# Mutational analysis of an antibody Fv designed against an Anaerolineales transcriptional repressor

The target is a transcriptional repressor from Anaerolineales: MEHPDYLRDRFRDEGRRLTTQRRLILEVLQNSERHLDVETLHERVRSRDPRVSLATIYRSLAILKDMGLVEEHSLGQEHAHYEAAQQAPHYHFICCACGRVIEFDSDLVGQAVQDFQRQYGASVTDTHLRLSGRCLQCRNLDKEQHNEA

The starting Fv, with heavy (HC) and light (LC) chains each numbered sequentially: VH: EVQLQESGPSLVKPSQTLSLTCSVTGDSVTSSIWSWIRKFPGNKLEYMGYILPSGITYYHPSLKSRISITRDTSKNQHYLQLSSVTTEDTATYYCANSLDMYWGEGTLVTVSA VL: DIVLTQSPATLSVTPGDSVSLSCRASQSVDEDLHWYQQKSHESPRLLIKYVDILESGIPSRFSGSGSGTDFTLSINSVETEDFGMYFCQQNLNDPYTFGGGTKLEIK

Here is the predicted structure of the unmutated complex.
């Protein structure tokens, strides 16, 4: 079973193509601990695909920046630096009846993590929240089923 | 509206330097990849080189010893210089934005004694 | 250098015909293959970028397909304004290269 390719879908929705090189460039930035200038990014990308030109890096960064997938940092006359854009955490509700997925955010999850770290002296490196239950539509159908039964 | 306009001499003598200007309207000369492309008699296209937003240039290996691409941000222009021209450099010269993939109108340059 | 070979060199058709133009690369260009149209006394006009993405303002009768080394530009029901030269272009590897072109002309 193939994994969903949300990134490809996002490119398609914006009338753009997620090329092999664009995916590679984003992966290199996402795996970097610090933001990179274009020359360093180019060197790292070429270690995996030696065909990629510096111009391809610039074209790809322009598209990725326009889509909000990378951030550009400029320092006056010097070369710009790039990093993958930070995404806010997204949590999922999954309906047990129909399988509908609802994505949501909550600052309260972040606060709970902070409280745990403070109370127990821990450093949390990964946080997952998945809710399961019945969506509104399925709850309404359950009421109708019980009333007619 | 974005426009690219090539300008320069239409006739150049052999051994001279061909100098062309690309004037950019509606876009920034520092925020894209600016290229020069030429079309020879017989419809053969050659990608000559480009200048990146950083100012770094790339040149076709066959031209590297005689080509220069530069820019002037205050005039919003970029330039082609091709030294030591011969009759084989007769072509229509285009400037282009290689990031958004659009071209100027082109200018015919004839190299003739 | 990546060589792009276009065929046929000339394609003579009647308006209303549907046609396909071929571009074959000497090595993979992945998805970095673009199609341009050039009419007499005009600059090249981008038709299709990245194999199959139609440029804004280009009629839907144009379409592209292919991958890797073998690419096709299709024109469904050719119109009189479509006659001219068609070039493929790759920008994966420096130096960037163009195909030799296909001339689409009236029969």
């Amino acid at each position: 079973m193939e994994h969903p390719d949300y990134l490809r879908d996002r490119f398609r929705d914006e009338g753009r193509r997620l090329t092999t090189q664009r995916r590679l460039i984003l992966e290199v930035l996402q795996n970097s601990e610090r933001h990179l200038d274009v020359e360093t990014l180019h060197e790292r990308v070429r270690s995996r695909d030696p065909r990629v030109s510096l111009a391809t890096i610039y074209r790809s960064l322009a598209i990725l920046k326009d889509m909000g997938l990378v951030e550009e940092h400029s320092l006056g006359q010097e070369h710009a630096h790039y990093e993958a854009a930070q995404q806010a955490p997204h949590y999922h509700f999954i309906c047990c009846a129909c399988g509908r997925v609802i994505e949501f955010d909550s600052d309260l999850v972040g606060q709970a993590v902070q409280d745990f770290q403070r109370q127990y002296g821990a450093s949390v490196t990964d946080t997952h929240l998945r809710l399961s239950g019945r969506c509104l539509q399925c709850r309404n159908l359950d009421k109708e089923q019980h009333n007619e039964a | 509206e974005v426009q690219l306009q090539e300008s320069g001499p239409s006739l150049v003598k052999p051994s001279q330097t061909l100098s062309l200007t690309c004037s950019v309207t509606g876009d920034s000369v520092t925020s894209s990849i600016w290229s020069w492309i030429r079309k020879f008699p017989g419809n053969k296209l050659e990608y000559m080189g480009y200048i990146l937003p950083s100012g770094i240039t790339y040149y076709h290996p066959s031209l590297k010893s005689r080509i220069s691409i530069t820019r002037d941000t205050s005039k919003n222009q970029h330039y082609l210089q091709l030294s030591s021209v011969t009759t084989e450099d007769t072509a229509t010269y285009y400037c282009a934005n290689s990031l958004d993939m659009y071209w100027g109108e082109g200018t015919l340059v004839t190299v003739s004694a | 250098d990546i060589v792009l070979t276009q065929s046929p060199a000339t394609l003579s058709v009647t308006p209303g015909d549907s046609v396909s133009l071929s571009c074959r690369a000497s090595q993979s260009v992945d998805e970095d293959l673009h199609w341009y149209q050039q009419k007499s006394h005009e600059s090249p006009r981008l038709l299709i970028k990245y194999v199959d993405i139609l440029e804004s303002g280009i009629p839907s009768r144009f379409s592209g397909s292919g991958s890797g080394t073998d690419f096709t530009l299709s024109i469904n029901s050719v119109e009189t304004e479509d006659f001219g030269m068609y070039f493929c272009q790759q920008n994966l590897n420096d130096p960037y290269t163009f195909g030799g072109g296909t001339k689409l002309e009236i029969k």

All structures and binding outcomes described here are computed predictions rather than measurements.

1. The interaction made by the LC L92M variant is predicted to lose strength against the starting design, which remains the parent. In CDR-L3, methionine rests against target Q21 and R51 just as leucine does, while LC I53 loses its contact with target R16. The local contacts do not explain the decline.

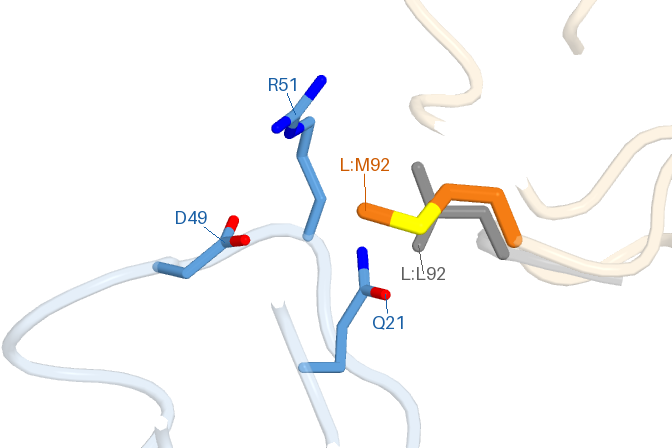
LC L92M, with the old side chain in gray, the new one in orange, and target Q21, D49 and R51 in blue. Each close-up shows one of several predicted models, with close polar atoms joined by dashes; some don't hold up in repeat predictions, and the text doesn't count them.

2. LC N91P can be regarded as a downgrade to predicted binding and is discarded. This CDR-L3 position keeps its backbone hydrogen bond to target T56 but neither bonds to nor packs against target R59 any longer. LC E31 also loses its hold on target T19 and T20, suggesting that the rigid proline disturbs the fit beyond its own loop.

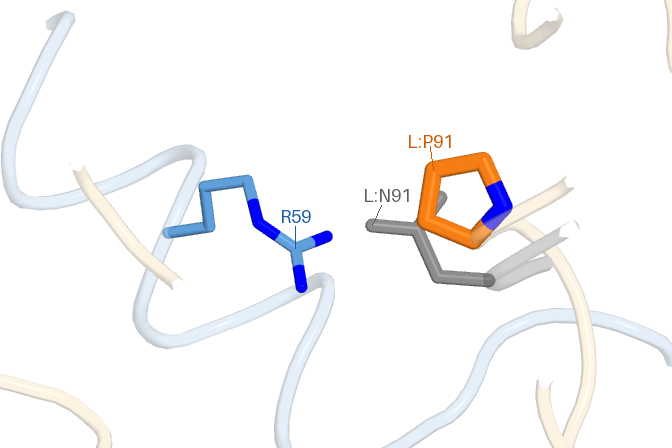
LC N91P beside target R59.

3. Once HC P53I is introduced, the modelled interaction weakens sharply, and the parent is retained. The CDR-H2 proline lies against target Y58, whereas the variant cannot be placed reliably on the target. Proline may set a loop shape that suits this tyrosine, although there are no dependable new contacts to confirm it.

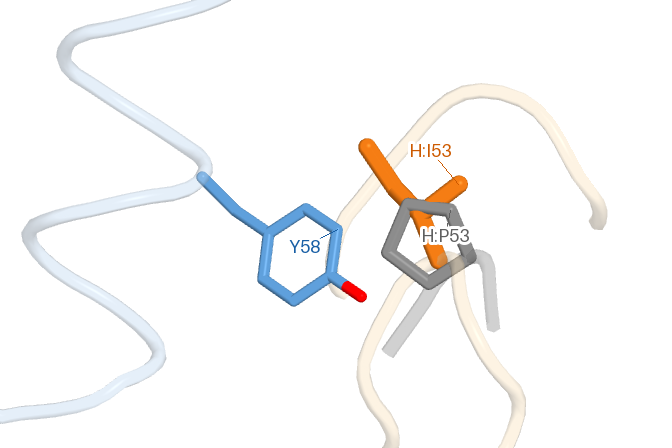
HC P53I beside target Y58.

4. HC I33W + LC N93D is expected to make the Fv bind far worse and is rejected. In the parent, HC I33 in CDR-H1 contacts target A55 and Y58, and LC N93 in CDR-L3 contacts target R51. The variant yields no trustworthy complex. Tryptophan might crowd the target helix, but its effect cannot be separated from that of the aspartate.

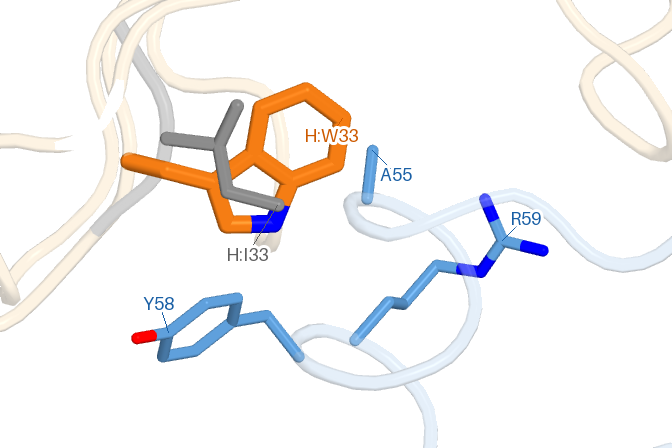
HC I33W with target A55, Y58 and R59.

5. LC Y50Q + LC N91M is predicted to preserve the parent's affinity and is not adopted. In CDR-L2, glutamine retains the tyrosine's packing against target R17 and T19 and its hydrogen bond to target R22, trading packing on R22 for a backbone bond to R17. Methionine keeps the asparagine's contacts with target R59 but drops the bond to target T56, and LC I53 loses target R16. Gains and losses may roughly cancel.

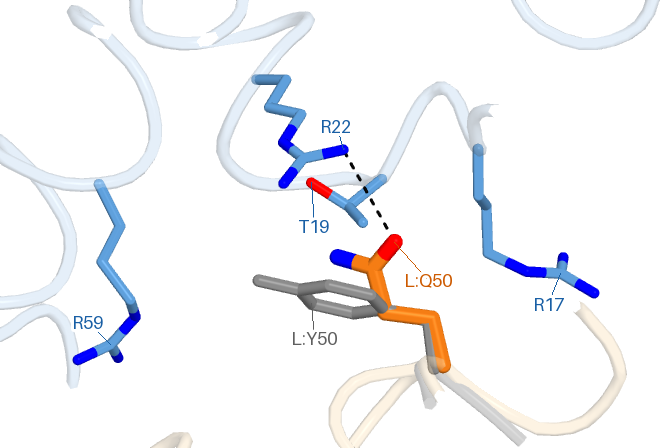
LC Y50Q with target R17, T19, R22 and R59.

6. The computed interaction of the HC Y50F + LC D52W variant loses much of the parent's strength, so neither mutation is kept. In the parent, HC Y50 in CDR-H2 meets target A55, and LC D52 in CDR-L2 forms a salt bridge with target R17. The variant's binding mode is uncertain. Removing the charge pair is a plausible cause, though the missing tyrosine hydroxyl may also matter.

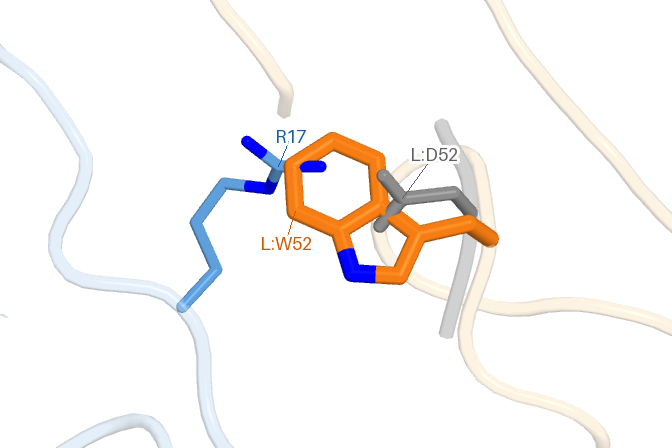
LC D52W near target R17, with the variant superposed on the parent's pose.

7. HC S54N + LC N93L amounts to a large upgrade to predicted binding and becomes the parent. In CDR-H2, asparagine keeps the serine's hydrogen bond to target Y58 and adds packing against it. Leucine lies against target R51, as the asparagine it replaces does. The gain comes despite the loss of hydrogen bonds from LC S28 to target R51 and from LC E31 to the target T20 backbone, and of LC N91 packing on target R59. Fuller coverage of the tyrosine and a nonpolar partner for the arginine's aliphatic stem could each contribute.

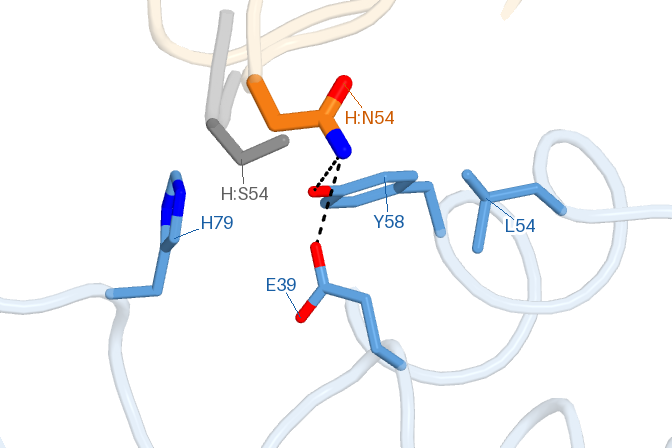
HC S54N with target E39, L54, Y58 and H79.

8. With HC N54V introduced into the new parent, the predicted interaction weakens, so asparagine stays. Valine still touches target Y58 but cannot supply the side-chain hydrogen bond. LC E31 regains its bond to the target T20 backbone and LC L92 packs against target Q21, yet these do not compensate, which suggests that the polar contact with Y58 matters.

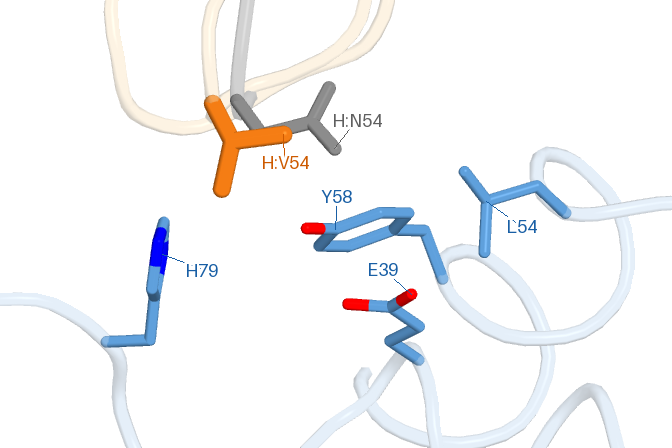
HC N54V with target E39, L54, Y58 and H79.

9. HC P53V + LC L93E makes the Fv bind far worse in the prediction and is set aside. Valine maintains the proline's contact with target Y58, while glutamate, despite its complementary charge, only grazes target R51, where leucine packs. LC E31 recovers its bond to the target T20 backbone. Lost leucine packing may be responsible, but round 3 shows that replacing the proline alone can be costly.

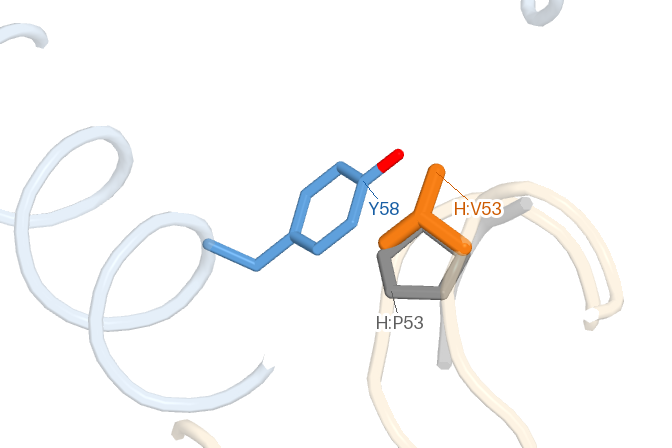
HC P53V beside target Y58.

10. LC K49Q + LC L92E is predicted to reduce affinity relative to the parent and is dropped. The framework lysine only brushes target G15, and glutamine makes no consistent contact. At LC position 92, leucine and glutamate alike are only marginally in touch with target Q21 and R51. Such faint contacts do not explain the loss, although both mutations make the binder more negative.

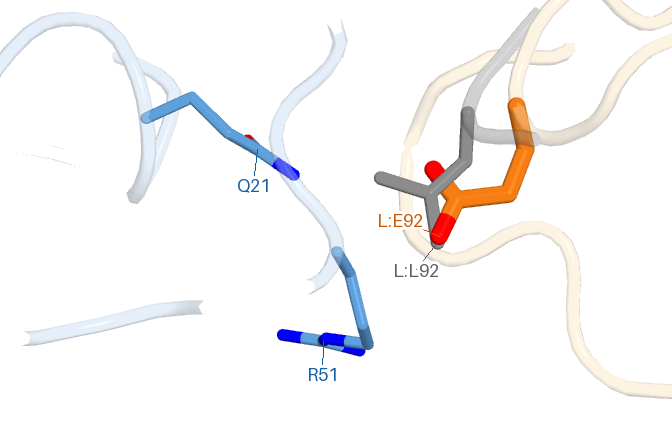
LC L92E with target Q21 and R51.

11. The modelled interaction of the LC L92F variant keeps about the strength of the parent, which is retained. Phenylalanine packs against target Q21 and R51, which leucine now scarcely reaches. Additional contact at this position thus appears to bring little benefit by itself.

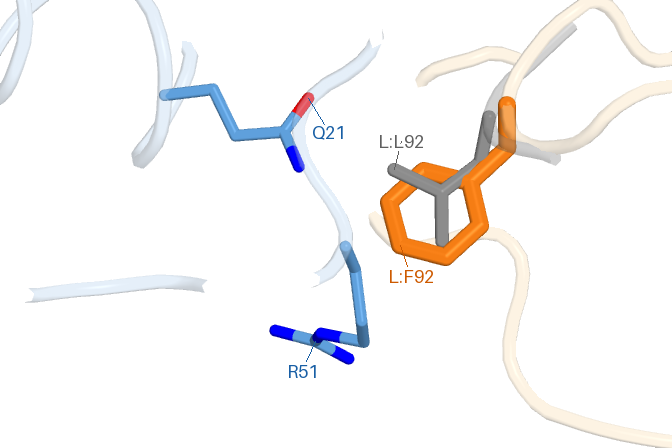
LC L92F with target Q21 and R51.

12. HC L99I represents an upgrade to predicted binding and is carried forward. Both isomers pack against target R59 and A62 from CDR-H3. With isoleucine, however, neighbouring HC S98 gains a backbone hydrogen bond to target R59, and LC E31 again bonds to the target T20 backbone. The β-branched side chain may favor a loop conformation that seats the Fv better.

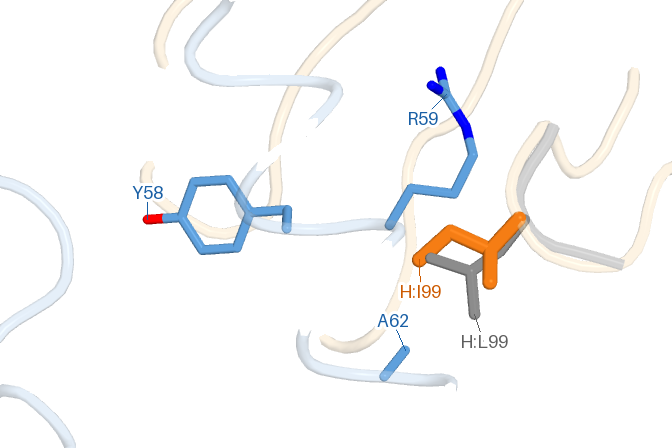
HC L99I with target Y58, R59 and A62.

13. Once LC Y96E is introduced, the computed interaction persists essentially unaltered, and the parent stands. In CDR-L3, a salt bridge to target R59 replaces the tyrosine's hydrogen bond. LC N91 adds packing and a backbone bond to the same arginine, and LC D30 bonds to target Q21. The cost of desolvating a carboxylate may offset these additions.

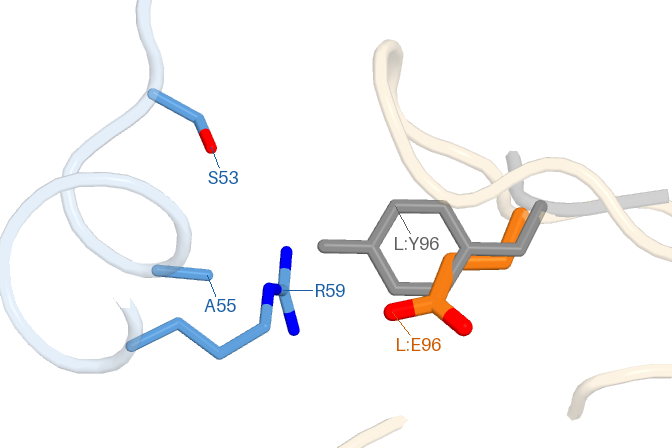
LC Y96E with target S53, A55 and R59.

14. LC D32N + LC I53Y is expected to leave the Fv binding much as before and is not taken up. In CDR-L1, asparagine forms a hydrogen bond to target Q21, where aspartate only skims target T19 and Q21. In CDR-L2, tyrosine keeps the isoleucine's contact with target G15 but gives up R16 and R17. LC D30 also bonds to target Q21, and LC L92 packs against target Q21 and R51, so gains in one patch may balance losses in the other.

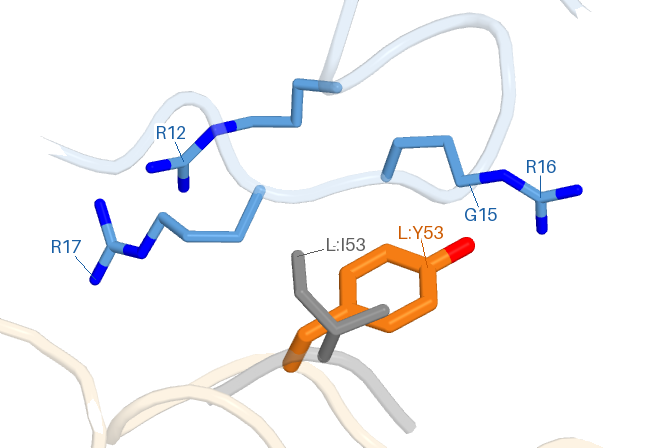
LC I53Y with target R12, G15, R16 and R17.

15. LC E31D, compared with the parent, is predicted to reduce affinity, and glutamate is kept. This CDR-L1 glutamate lies along target R17 and T19 and hydrogen-bonds to the side chain and backbone of target T20. Aspartate retains only R17, with which it adds a salt bridge. Backbone bonds from HC S98 to target R59 and from LC Y50 to target R17 disappear, while LC N91 gains one to target R59. The shorter side chain seems unable to reach T20, and the new charge pair does not make up the difference.

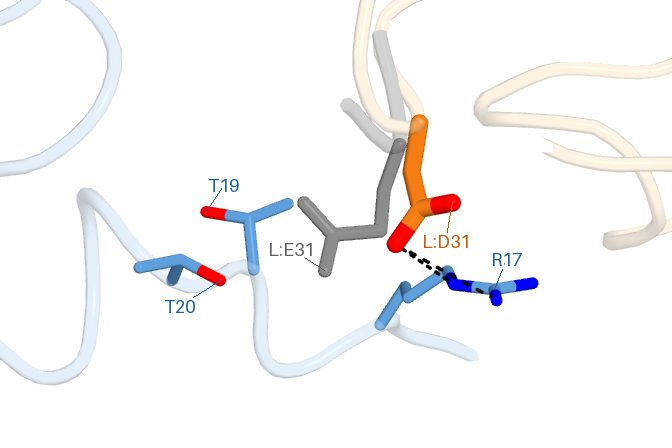
LC E31D with target R17, T19 and T20.

The best design overall carries HC S54N + HC L99I + LC N93L. It has a confidently modelled interface and is predicted to bind far better than the starting Fv.

Its sequence is: VH: EVQLQESGPSLVKPSQTLSLTCSVTGDSVTSSIWSWIRKFPGNKLEYMGYILPNGITYYHPSLKSRISITRDTSKNQHYLQLSSVTTEDTATYYCANSIDMYWGEGTLVTVSA VL: DIVLTQSPATLSVTPGDSVSLSCRASQSVDEDLHWYQQKSHESPRLLIKYVDILESGIPSRFSGSGSGTDFTLSINSVETEDFGMYFCQQNLLDPYTFGGGTKLEIK

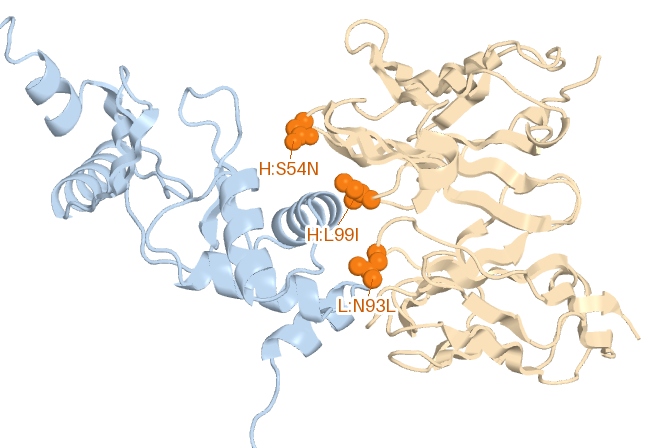
The final complex, with the target in pale blue, the binder in pale orange and the side chains that differ from the start as orange spheres.

Taken together, the predictions favor a heavy chain that covers the target helix bearing L54, A55, Y58, R59 and A62 with mostly nonpolar side chains. HC I33, Y50, L52 and P53 supply this packing, HC position 54 is best served by an asparagine that both touches and hydrogen-bonds to target Y58, and HC position 99 prefers isoleucine to leucine.

The light chain faces an arginine-rich surface. Here the favored design pairs LC D30 with target R51 and LC D52 with target R17, lays LC L93 against target R51, and uses the length of LC E31 to reach target T20. LC positions 50 and 96 tolerate the polar alternatives tested, which keep their bonds to target R22 and R59, respectively.

The predictions argue against replacing HC P53, placing valine at HC 54, shortening LC E31, or introducing proline at LC 91 or methionine at LC 92. Tryptophan at HC 33 or LC 52 is suspect, though tested only alongside other mutations. No variant that adds an acidic residue improves predicted binding, so side-chain reach and loop shape appear to matter more to this target than further negative charge.